The target, a fluoroacetyl-CoA-specific thioesterase-like domain-containing protein from Actinomycetota, is represented by this sequence: MSVRTGLRATVDITVTEDDTAVALGSGDVAVLATPRLLAVMEAATVEAVRGALDASRTTVGTRVQVEHLQATAVGRTVAVTAELTSVDGRLMRFAVVAQDHETRRLVATGEITRVAVDRRRFLARL

The starting binder is a nanobody, numbered sequentially along its chain: EVQVVESGGGLVQPGGSLRLSCAASGFTFSFSNVVIGWYRQAPGNQHERVAIISVNGAAMYPDSVKGRFTISRDNAKNTGYLQMNSLKSEDTAVYYCATIGPDWEKGPQDYWGQGTQVTVSS

The two are predicted to dock like this:
Amino acid sequence: MSVRTGLRATVDITVTEDDTAVALGSGDVAVLATPRLLAVMEAATVEAVRGALDASRTTVGTRVQVEHLQATAVGRTVAVTAELTSVDGRLMRFAVVAQDHETRRLVATGEITRVAVDRRRFLARL
Amino acid sequence: EVQVVESGGGLVQPGGSLRLSCAASGFTFSFSNVVIGWYRQAPGNQHERVAIISVNGAAMYPDSVKGRFTISRDNAKNTGYLQMNSLKSEDTAVYYCATIGPDWEKGPQDYWGQGTQVTVSS
Repeated sequence: MSVRTGLRATVDITVTEDDTAVALGSGDVAVLATPRLLAVMEAATVEAVRGALDASRTTVGTRVQVEHLQATAVGRTVAVTAELTSVDGRLMRFAVVAQDHETRRLVATGEITRVAVDRRRFLARL
Repeated sequence: EVQVVESGGGLVQPGGSLRLSCAASGFTFSFSNVVIGWYRQAPGNQHERVAIISVNGAAMYPDSVKGRFTISRDNAKNTGYLQMNSLKSEDTAVYYCATIGPDWEKGPQDYWGQGTQVTVSS
């Protein structure tokens, strides 16, 4: 198993009341919160590289550029896909896309950068 | 009023290449904030996304076209492009450019062109 471009994963979220901007305090409307969507996007980047790193290593997020383009109502499901598009040493850049699972309308797109780190050393230095 | 116009389609032999253009105008904000997608539809099928490019240039493709298609953008010209190489008969479809910007006030604001026909036949 190795880290290589083209690694990909999809993670779904079905929006609940707890996932809304009003619930998370990131806005005052009951639609999928941008921070929650970002968390799912990061989960997809983690899943995309699962098994490509040895057990002593993990990844941490360092940069996010995301356009949240359409609101998603409670009860809708969003499919979030991440693909590793660039590897530069320990830096890994992922393209991310979110779309409504049923209609396939684009909800969000962007890029997330993660860094591979030694798990124990990273935690010991906090 | 937002207008999206595709061009560059046509008849091509298998293995050939085409470059599609997507000219957009009428946004109330800079085109640099617009996400561009290319979709295709063969008769009897739903639209299939074949490329998407974010505002910062990150691109994603389905496996069916990865390595053969390249999406790009020229923000100074308000234009997106789809370079299609190594074309196959299964790429025959009407190709649509969709542009999506962050204007939520009137609900989802994706704008589609009329499409350009691509036909790959021996």

The site spans several strands of the target and their adjoining loops. The strands present a largely nonpolar patch (T81, A95, V96, V97) along with the polar R8, Q65, E67 and E83, while the loops contribute L69, L106 and R105. All structures and effects on binding are computed, not measured, and each outcome reflects how a predicted interface is rated.

## Mutant 1: M60L

The CDR2 edit M60L is disfavored by the calculation relative to the starting design. The binder's methionine lies across target T81, A95, V96 and V97, whereas the mutant cannot be placed reliably. Leucine is also hydrophobic, so its shorter, branched shape may be the difficulty.

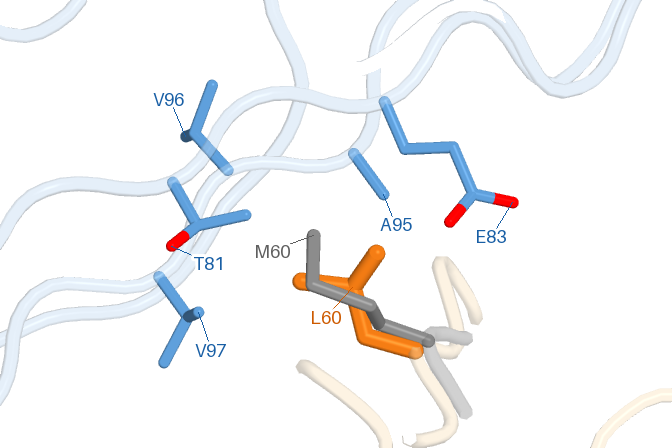
M60L beside target T81, E83 and A95–V97, with the old side chain gray, the new one orange and target residues blue. Here and below, any dashes link polar atoms that lie close in one sampled model; the text goes by what most predictions agree on, which may be fewer bonds.

## Mutant 2: Y61W

With Y61W in CDR2, the modelled interface deteriorates. Y61 hydrogen bonds to target R8 through the backbone, which tryptophan could in principle also do. The mutant's position on the target is uncertain, leaving the loss unexplained.

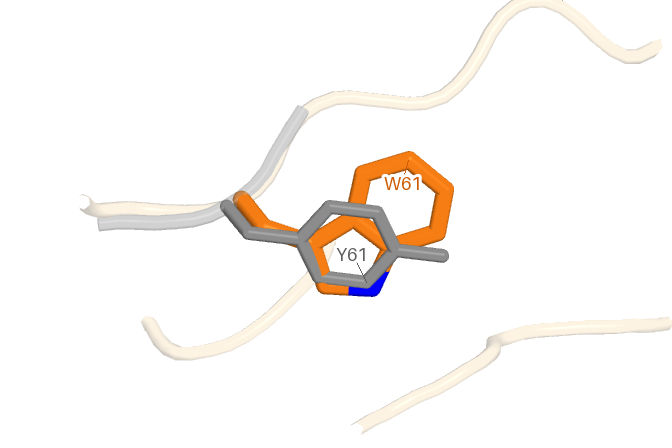
Y61W, with no target residue near enough to be drawn.

## Mutant 3: V55N

The calculation disfavors V55N, another CDR2 edit. Valine rests against target E67. Asparagine offers a polar amide that might seem to suit a glutamate, but no dependable arrangement of the complex emerges.

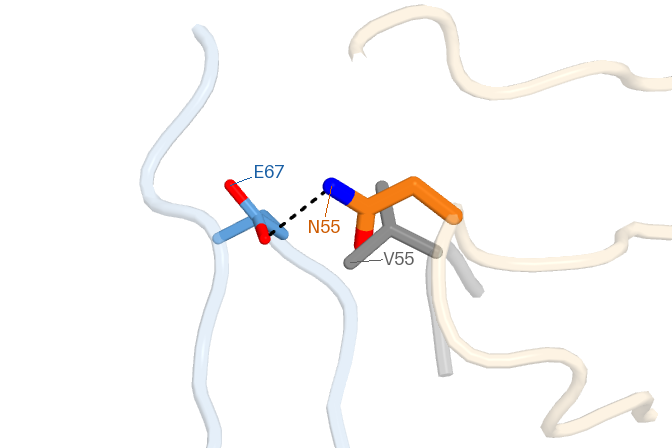
V55N beside target E67.

## Mutant 4: D110E

With D110E in CDR3, the modelled interface improves greatly, and this mutant becomes the running best. Aspartate forms a salt bridge with target R105, while the longer glutamate only grazes Q70 and R105 in this model. Elsewhere, binder V35 exchanges target L106 for E67, and binder S54 gains contact with target G110. The local contacts do not explain so large a gain, although the binder may be settling differently.

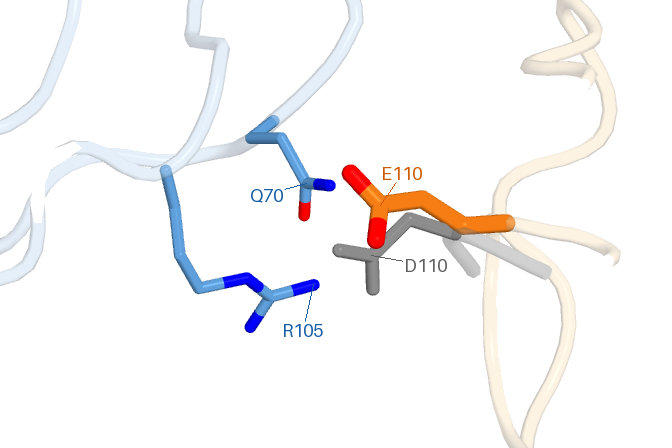
D110E beside target Q70 and R105.

## Mutant 5: N56S

N56S in CDR2 is favored by the calculation and is carried forward with D110E. Asparagine hydrogen bonds to target Q65 and E111; serine gives up those bonds but stays against Q65. The smaller residue may fit more easily, though the contacts show no clear reason for the gain.

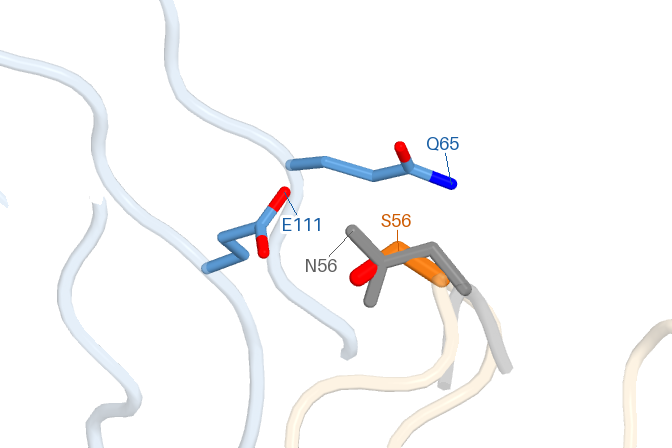
N56S beside target Q65 and E111.

## Mutant 6: I100Y

The modelled interface improves with I100Y in CDR3, and the edit joins the running best. Just before the edit, isoleucine touches only target L69, whereas tyrosine reaches both L69 and L106. Its broad ring probably covers these hydrophobic loop residues more fully.

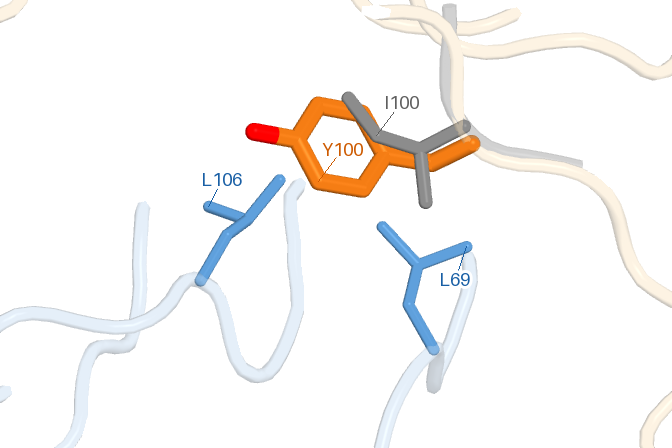
I100Y beside target L69 and L106.

## Mutant 7: Y100V

Y100V, at the same position, is disfavored. Valine keeps target L69 but loses L106, and a new contact between binder I52 and target T109 does not compensate. This supports the inference that position 100 needs enough reach to span the leucines.

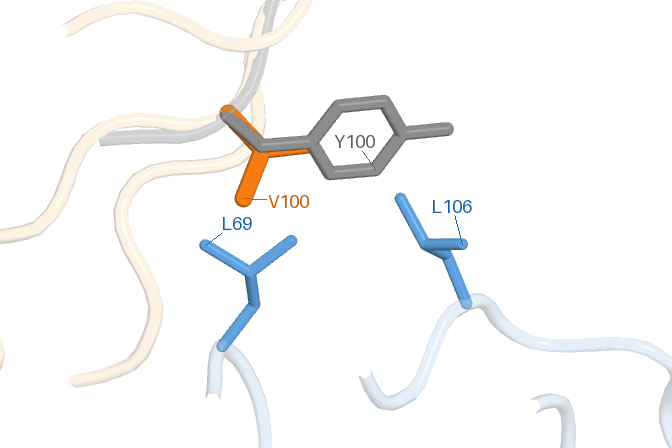
Y100V beside target L69 and L106.

## Mutant 8: M60H

With M60H in CDR2, the modelled interface deteriorates sharply. In the running best, methionine covers target T81, A82, A95, V96 and V97. Histidine retains only T81 and V97, although binder I52 gains target T109. A rigid, polar ring seems a poor substitute for a flexible chain on this patch.

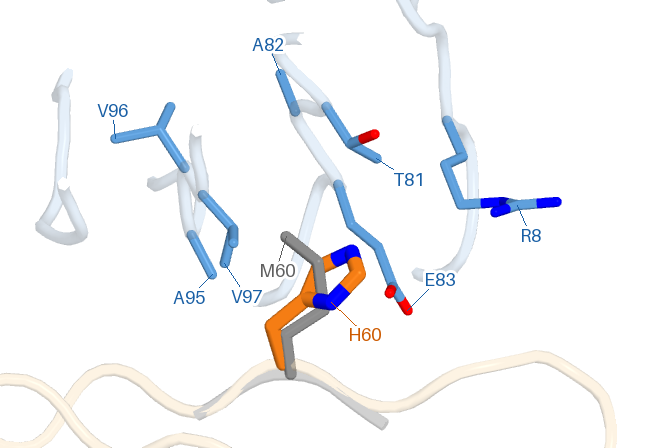
M60H beside target R8, T81–E83 and A95–V97.

## Mutant 9: Y100W

Y100W in CDR3 leaves the modelled interface essentially unchanged, and tyrosine is retained. Either ring lies against target L69 and L106. Aromatic coverage therefore appears to matter more than the tyrosine hydroxyl, with no evident benefit from extra bulk.

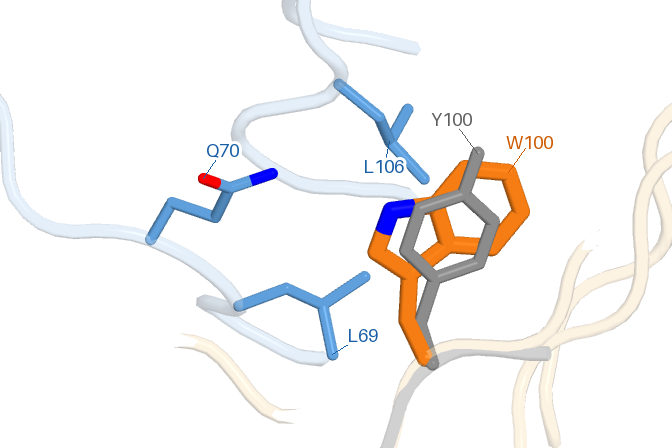
Y100W beside target L69, Q70 and L106.

## Mutant 10: S54K

The calculation strongly disfavors S54K in CDR2. Serine sits against target T109 and G110, where the absence of a glycine side chain allows a close approach. A long, charged lysine may not fit, though the mutant complex is too uncertain to show this.

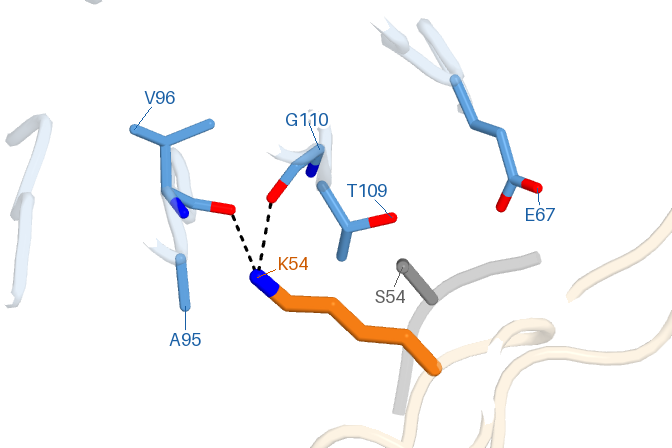
S54K beside target E67, A95, V96, T109 and G110.

## Mutant 11: V55Y

V55Y in CDR2 causes a large deterioration of the modelled interface. Tyrosine still touches target E67 but lacks valine's backbone hydrogen bond to it. Binder S54 also loses target T109 and G110, and binder S56 loses target Q65, suggesting that the bulky ring displaces this stretch of the loop.

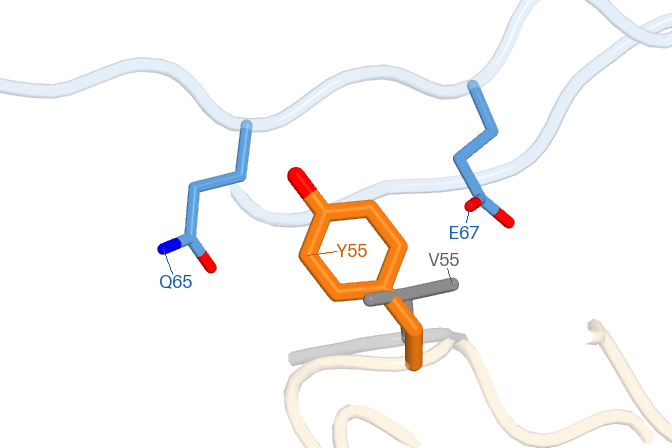
V55Y beside target Q65 and E67.

## Mutant 12: V55R

V55R is disfavored against the running best. Arginine adds a salt bridge to target E67, but the backbone hydrogen bond disappears, as does the contact of binder S56 with target Q65. Complementary charge apparently does not repay the cost of accommodating a long side chain.

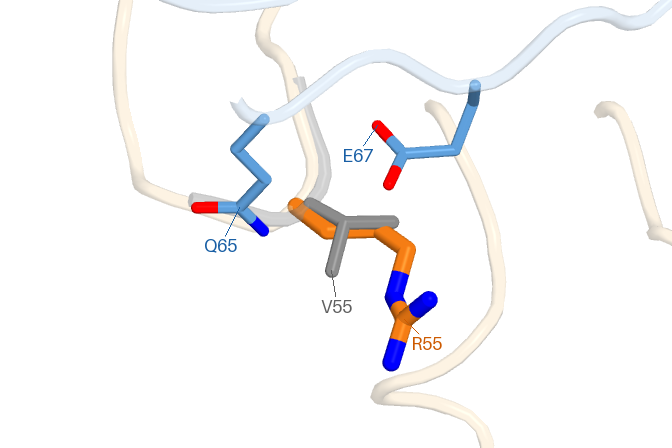
V55R beside target Q65 and E67.

## Mutant 13: V55A

The calculation rates V55A about level with the running best, which keeps valine. Alanine remains against target E67 without the backbone hydrogen bond, and its neighbors keep their contacts. Losing that bond alone is thus unlikely to explain the tyrosine and arginine results. A preference for small, nonpolar residues fits every variant here, including asparagine.

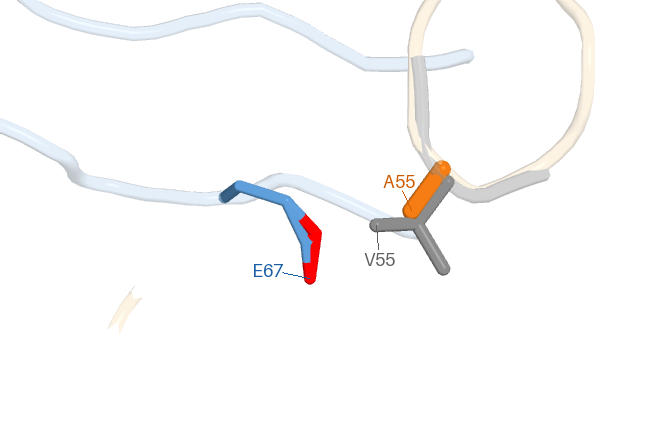
V55A beside target E67.

## Mutant 14: Y61D

The modelled interface deteriorates with Y61D in CDR2. Aspartate preserves the backbone hydrogen bond to target R8 and adds a salt bridge with it, but also brings negative charge near target E83. Repulsion may offset the new pairing. Since uncharged tryptophan is disfavored too, the particular shape of tyrosine may also matter.

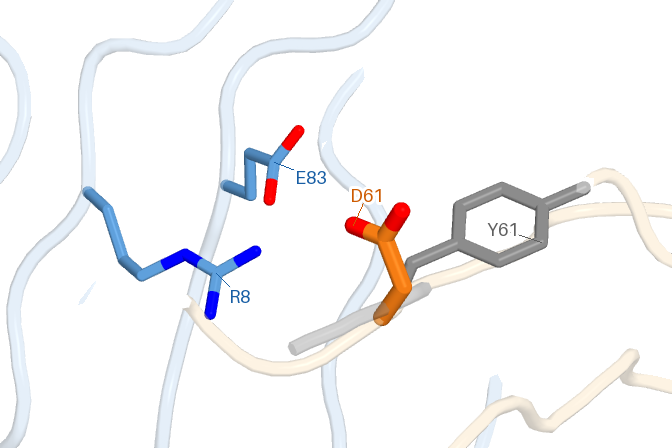
Y61D beside target R8 and E83.

## Mutant 15: V35Y

The CDR1 edit V35Y is heavily disfavored by the calculation. Valine nestles against target E67, L69 and T109, while the mutant yields no trustworthy placement. The space plausibly admits a compact side chain but not an aromatic ring.

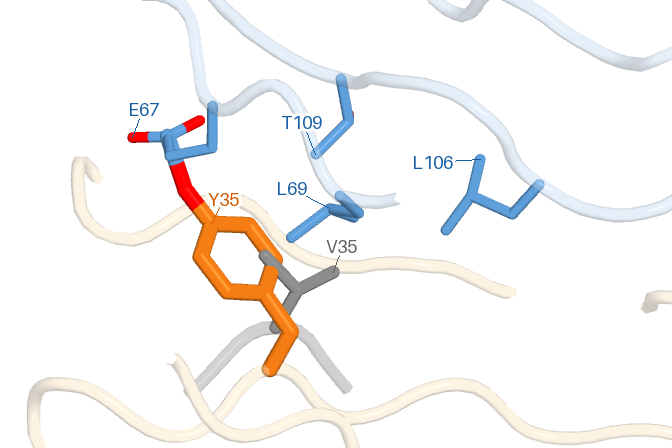
V35Y beside target E67, L69, L106 and T109.

## Mutant 16: M60Y

With M60Y in CDR2, the modelled interface deteriorates greatly. Tyrosine keeps target T81 and V97 but trades A82, A95 and V96 for the charged R8 and E83, while binder I52 gains target T109. Together with leucine and histidine, this suggests that the patch suits methionine's slender, unbranched chain.

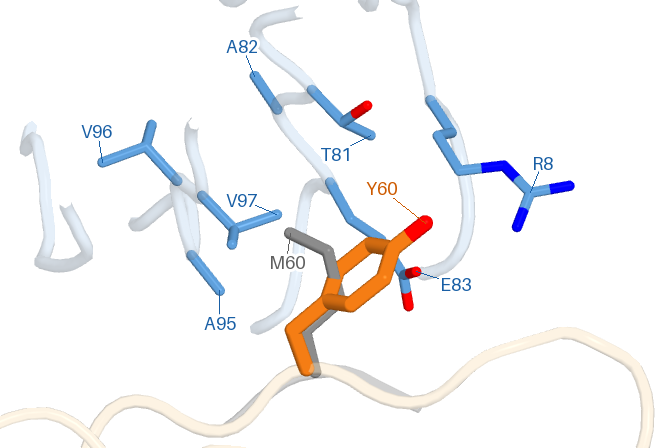
M60Y beside target R8, T81–E83 and A95–V97.

## The final design and the target's preferences

The overall best combines D110E, N56S and I100Y. Its interface is confidently predicted and strongly favored over that of the start, and its sequence is: EVQVVESGGGLVQPGGSLRLSCAASGFTFSFSNVVIGWYRQAPGNQHERVAIISVSGAAMYPDSVKGRFTISRDNAKNTGYLQMNSLKSEDTAVYYCATYGPDWEKGPQEYWGQGTQVTVSS

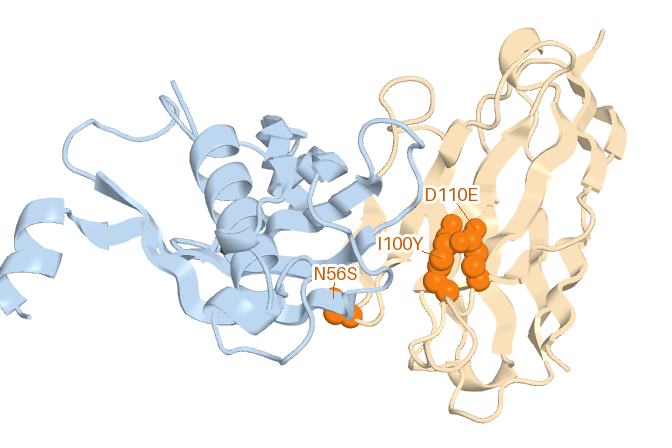
The final complex, with the target pale blue, the binder pale orange and the side chains that differ from the start as orange spheres.

The predictions favor a binder that fits CDR2 closely to the target's strands and covers its loops with CDR3. In CDR3, they favor tyrosine or tryptophan at position 100, spanning target L69 and L106. They also prefer glutamate to aspartate at 110, which in the final model hydrogen bonds to target Q70 and forms a salt bridge with R105. Binder W104 lies along target H68–A71, and framework residues Q46, R49 and K66 pair with target R104, Q99 and E83, respectively, although no mutant tests these contacts.

Along the strands, the calculation favors methionine at binder position 60, over the patch around target V97, and tyrosine at 61, beside target R8. The close-fitting binder positions do best with small residues: valine at 35, serine at 54 and 56, and valine or alanine at 55. The predictions argue against bulk at 35, 54 and 55, rings or branching at 60, and a short side chain at 100. They also discourage adding a salt bridge where it costs neighboring contacts or brings like charges together.